Engineer: The target is a bacterial acyl carrier protein.

Target sequence: MTEYLEKIRNLISDKCGIDKSEITPNSFFEDDLNIGEIELLEILEDLEETFKVDLMAEKENIESVSDLLTVLADKLE

Starting binder sequence: SVSPDLEAAIEEFDRLLARHPDIRSAGNRFIRLLRAGDSSERGQATVRAFFEALRDRFEDAGDPEVLEALEAAYEAYLASQ

Predicted structure:
Amino acid sequence: MTEYLEKIRNLISDKCGIDKSEITPNSFFEDDLNIGEIELLEILEDLEETFKVDLMAEKENIESVSDLLTVLADKLE
Amino acid sequence: SVSPDLEAAIEEFDRLLARHPDIRSAGNRFIRLLRAGDSSERGQATVRAFFEALRDRFEDAGDPEVLEALEAAYEAYLASQ
């Protein structure tokens, strides 16, 4: 889980221009990071390519960085 | 290969997408997905997710022409699967 957090923080920061220090497991994509659905889908597609897993089926279950970490860890373990 | 109907719909959507530079990246990803022809459930689910998100964004932008083009491209994609 921890190794995925840094990659997720880098990707979000690079794509959305958000300071990495603002991106924590407790951060909600929309309410805390101002990341909308379309931006989240782009992030998910990039992560699917990086990790070779299917994240789109779980998109409705991903509201926070913690949710994304949980789903990603589940797919990779 | 992409059907003639799908390619025509993609070209019209791409033309209108130029009006929306803030959405261009996601629109280009959608076009790439349509052209990839991935007929698996995963591929179709990804296309649908981007379609729905783009539709919502263009509804907020109030551009009925790009909405019609988006819907036409998605319908042509579904017909080609």

Analyst: All structures and binding effects here come from calculation rather than measurement.

Engineer: What does A to Y at binder position 53 do?

Analyst: A53, in helix 3, rests against target E37 and I38. Predicted affinity falls sharply. No reliable bound arrangement emerges, possibly because tyrosine is too large for this close approach.

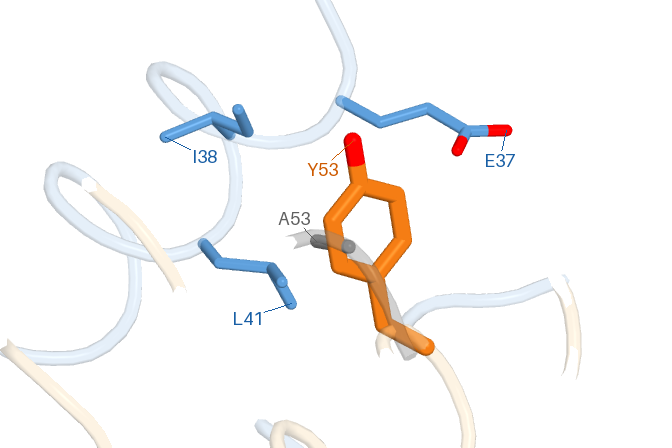
A to Y at position 53 is shown with target E37, I38 and L41, with the old side chain gray, the new one orange and target residues blue. In every panel, a dashed line is a polar contact in that particular model; some don't hold up in repeat predictions, and the text doesn't count them.

Engineer: And A to D at position 26?

Analyst: A26, in helix 2, touches target I38 and makes a backbone hydrogen bond to E42. The substitution is strongly disfavored by the calculation. Its contacts are uncertain, but aspartate may need more room than this spot offers, and it brings negative charge near a glutamate.

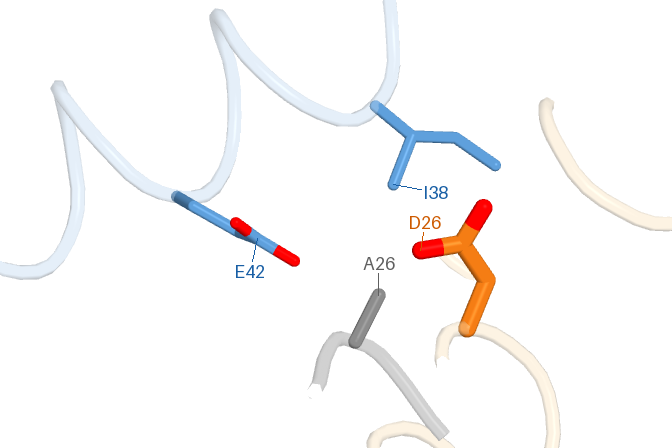
A to D at position 26 appears with target I38 and E42.

Engineer: What about R to D at position 57?

Analyst: R57, in helix 3, lies against target I38 and forms a salt bridge with E39. Predicted binding is greatly reduced, with no dependable placement. A short acidic side chain probably gives up the packing and repels E39.

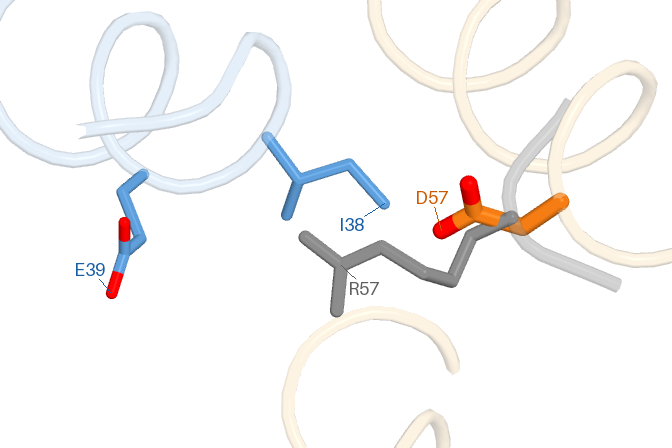
R to D at position 57 appears with target I38 and E39.

Engineer: L to W at position 54?

Analyst: L54, also in helix 3, contacts target I38. This variant is less likely to bind, by the model. Its position is unresolved; tryptophan, though hydrophobic, may be too bulky.

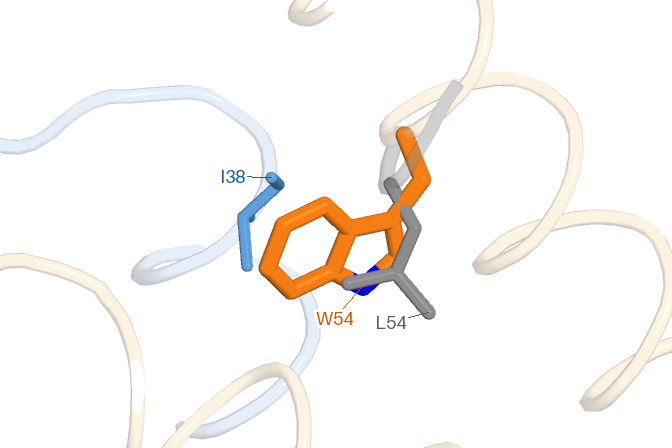
L to W at position 54 appears beside target I38.

Engineer: How does F to R at position 50 fare?

Analyst: F50, in helix 3, presses against target L41 and E42. The change is predicted to be very harmful. No clear complex forms in the model, plausibly because a charged group covers L41 poorly.

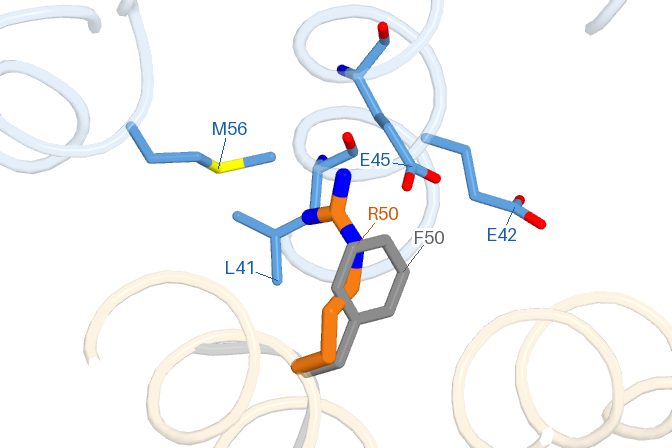
F to R at position 50 is overlaid on the earlier pose, with target L41, E42, E45 and M56.

Engineer: And R to K at position 57?

Analyst: This replaces the arginine touching target I38 and E39. Predicted binding is essentially unchanged, so the starting design remains the current lead. Lysine keeps the I38 contact without the salt bridge, suggesting that length and positive charge matter more than that particular pairing.

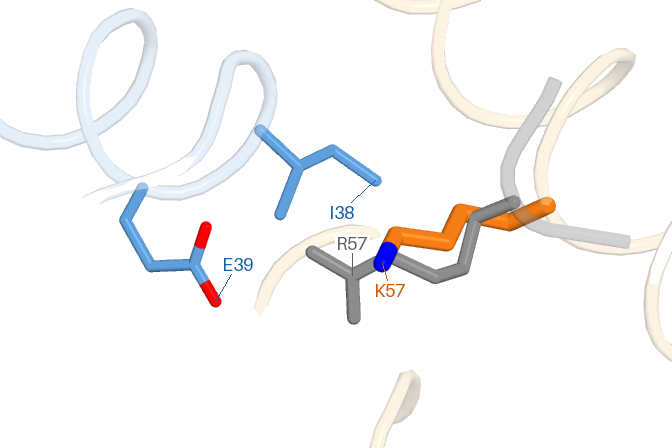
R to K at position 57 appears with target I38 and E39.

Engineer: R to D at position 29?

Analyst: R29, in helix 2, forms salt bridges with target E42, E45 and D46, while sitting near the positive K15. Predicted affinity falls. The new geometry is uncertain, but aspartate would probably be repelled by this acidic cluster.

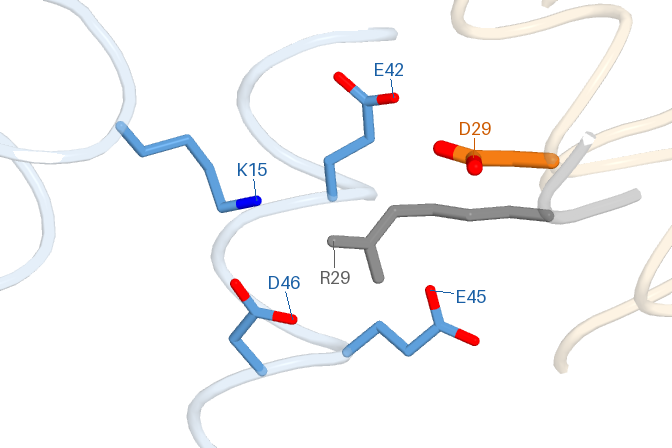
R to D at position 29 appears with target K15, E42, E45 and D46.

Engineer: What happens with A to R at position 53?

Analyst: That is the alanine against target E37 and I38. The calculation strongly disfavors the variant and cannot place it reliably. Arginine could complement E37's charge, so, as with tyrosine, size is the likely problem.

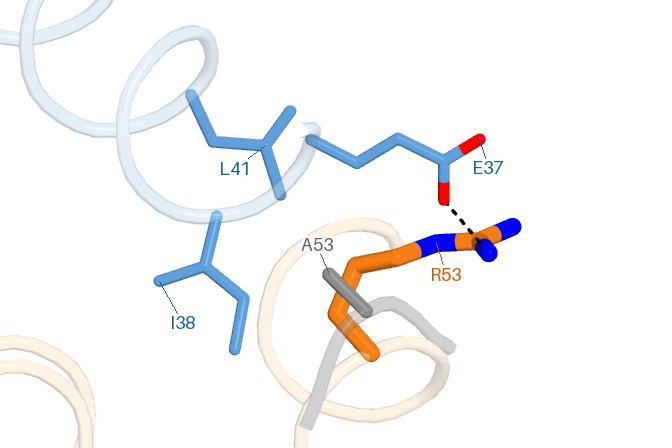
A to R at position 53 appears with target E37, I38 and L41.

Engineer: F to H at position 50?

Analyst: The original ring covers target L41 and E42. Predicted binding drops steeply, leaving no trustworthy arrangement. Together with the arginine result, this suggests a need for hydrophobic surface that a smaller, polar ring cannot supply.

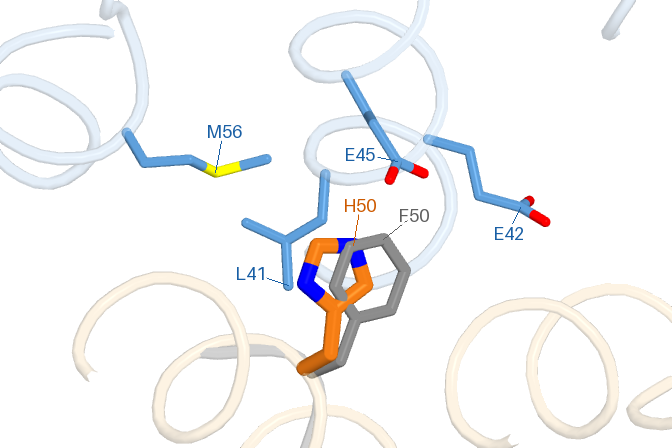
F to H at position 50 is overlaid on the earlier pose, with target L41, E42, E45 and M56.

Engineer: And A to I at position 26?

Analyst: The alanine meets target I38 and E42. With isoleucine, the design is far less likely to bind, by the model, and its contacts are unresolved. Since acidic and hydrophobic replacements both suffer, crowding seems likely.

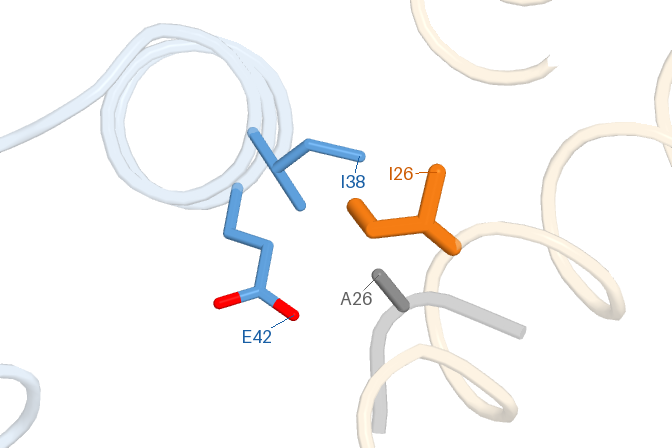
A to I at position 26 appears with target I38 and E42.

Engineer: R to Y at position 32?

Analyst: R32, in helix 2, pairs with target E45. The substitution is predicted to be harmful, so the starting design still leads. No firm placement emerges, perhaps because neutral tyrosine cannot replace the salt bridge.

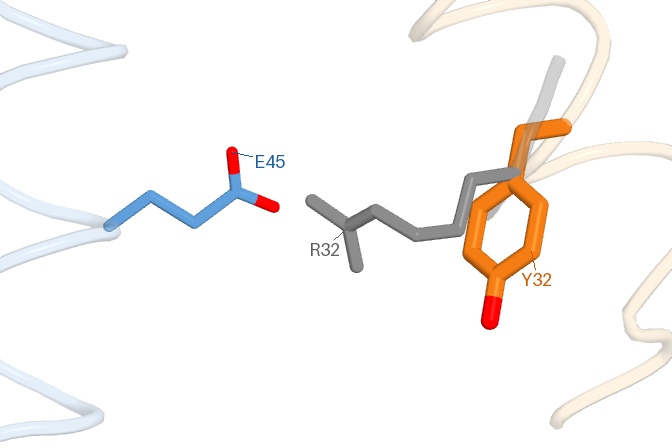
R to Y at position 32 appears beside target E45.

Engineer: What about R to N at position 42?

Analyst: Binder R42, in helix 3, forms a salt bridge with target E48 and touches D54 in a loop. Predicted affinity rises greatly, making this the current lead. N42 keeps the D54 contact and hydrogen bonds to target E48 and the backbone of M56 and A57. Its short amide probably suits that backbone better. Elsewhere, binder A26 and L54 lose contact with target I38, and binder R57 loses its bridge to E39.

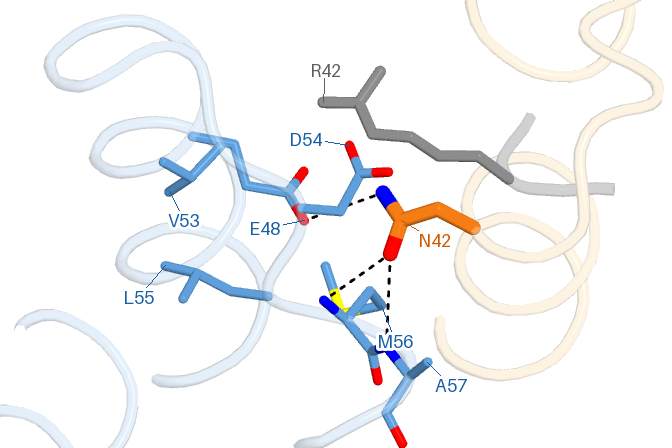
R to N at position 42 appears with target E48, D54, M56 and A57.

Engineer: On that design, T to I at position 46?

Analyst: T46, in helix 3, leans on target M56. Predicted binding is much reduced, so threonine stays. Isoleucine still touches M56, but binder N42 loses its hydrogen bond to that residue's backbone. The extra bulk may disturb the neighboring fit.

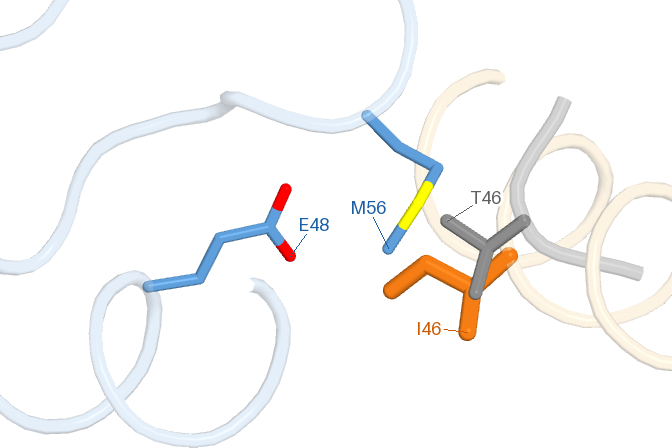
T to I at position 46 appears with target E48 and M56.

Engineer: A to H at position 49?

Analyst: In the current lead, A49 on helix 3 contacts target L41, M56 and K59. The calculation favors histidine, which is carried forward with N42. H49 keeps those contacts and adds a hydrogen bond to the M56 backbone, probably anchoring this region further. Binder A45 also gains contact with M56, and binder D56 no longer sits near the like-charged target E37.

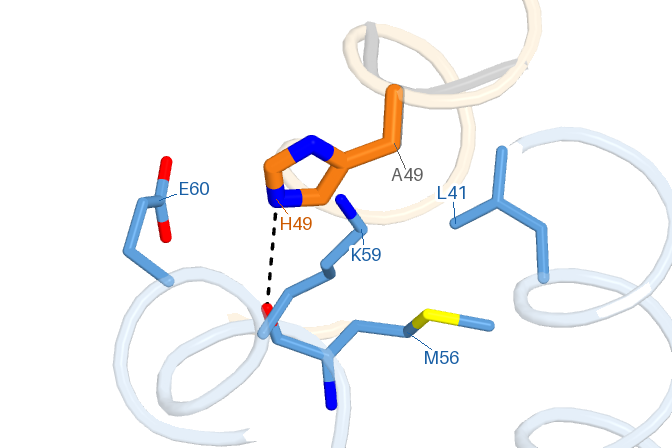
A to H at position 49 appears with target L41, M56, K59 and E60.

Engineer: And L to R at position 33?

Analyst: L33, in helix 2, only grazes target E45. Predicted binding improves, and R33 joins the current lead. It forms a salt bridge with E45, the likely source of the gain. Binder N42 also gains a hydrogen bond to target D54, while binder A45 and F50 now touch target A57 and E45, respectively.

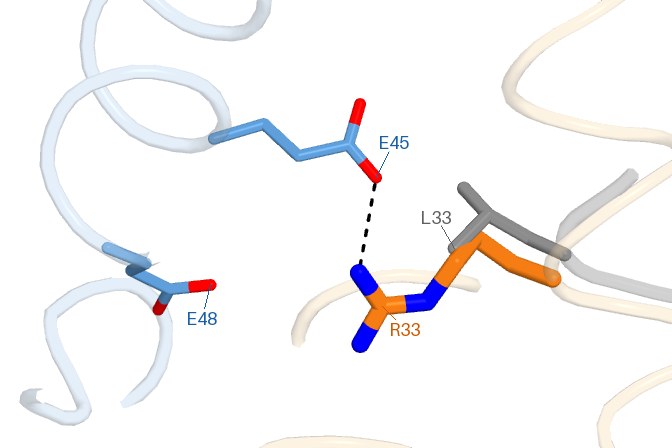
L to R at position 33 appears with target E45 and E48.

Engineer: R to M at position 33?

Analyst: This replaces the arginine paired with target E45. Predicted affinity falls, so R33 stays. Methionine touches E45 without a salt bridge, and the packing just gained by binder A45 and F50 disappears. Like the leucine comparison, this points to the value of charge here.

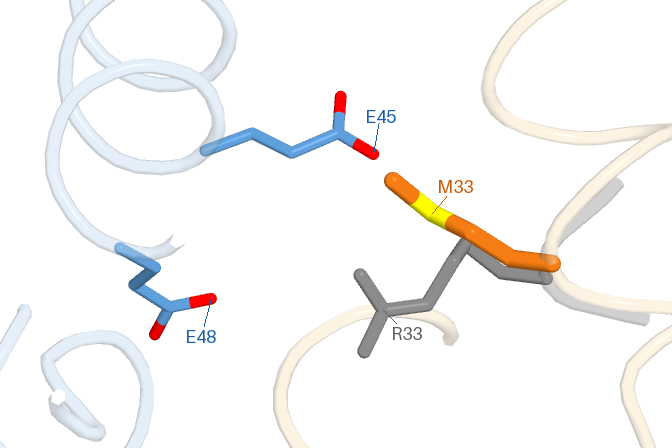
R to M at position 33 appears with target E45 and E48.

Engineer: What does A to L at position 26 do?

Analyst: In the current lead, A26 retains its backbone hydrogen bond to target E42. Leucine is strongly disfavored by the calculation. No convincing complex emerges, consistent with a space too tight for aspartate, isoleucine or leucine.

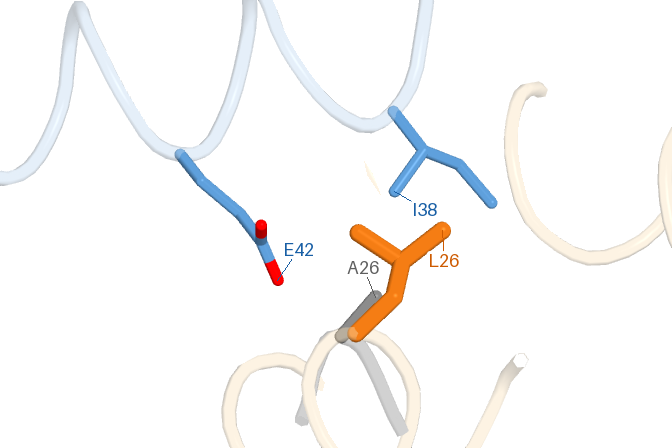
A to L at position 26 is overlaid on the earlier pose, with target I38 and E42.

Engineer: Which design ranks best overall?

Analyst: The one combining R to N at position 42, A to H at position 49 and L to R at position 33. Its predicted binding is far better than the start's, and its interface is modelled with confidence.

Its sequence: SVSPDLEAAIEEFDRLLARHPDIRSAGNRFIRRLRAGDSSENGQATVRHFFEALRDRFEDAGDPEVLEALEAAYEAYLASQ

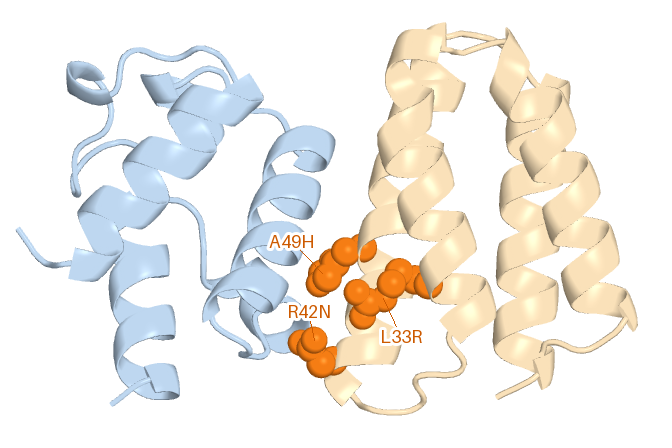
The whole final complex shows the target in pale blue and the binder in pale orange, with side chains that differ from the start as orange spheres.

Engineer: What does this target want from a binder?

Analyst: The predictions favor positive side chains facing the target's acidic E42, E45 and D46, supplied by binder R29 and R33. Binder R32 appears useful in the starting design, though its salt bridge is absent from the final one. At binder position 57, either arginine or lysine can reach target I38.

They also favor hydrophobic phenylalanine at binder position 50, against target L41, and polar side chains that can hydrogen bond to the target backbone around M56 and A57: asparagine at 42, which brings the largest predicted gain, and histidine at 49.

On the binder, the calculations argue against enlarging the alanines at 26 and 53, adding bulk at 46 or 54, making 50 polar, removing the charge at 33, or placing acidic residues at 29 or 57.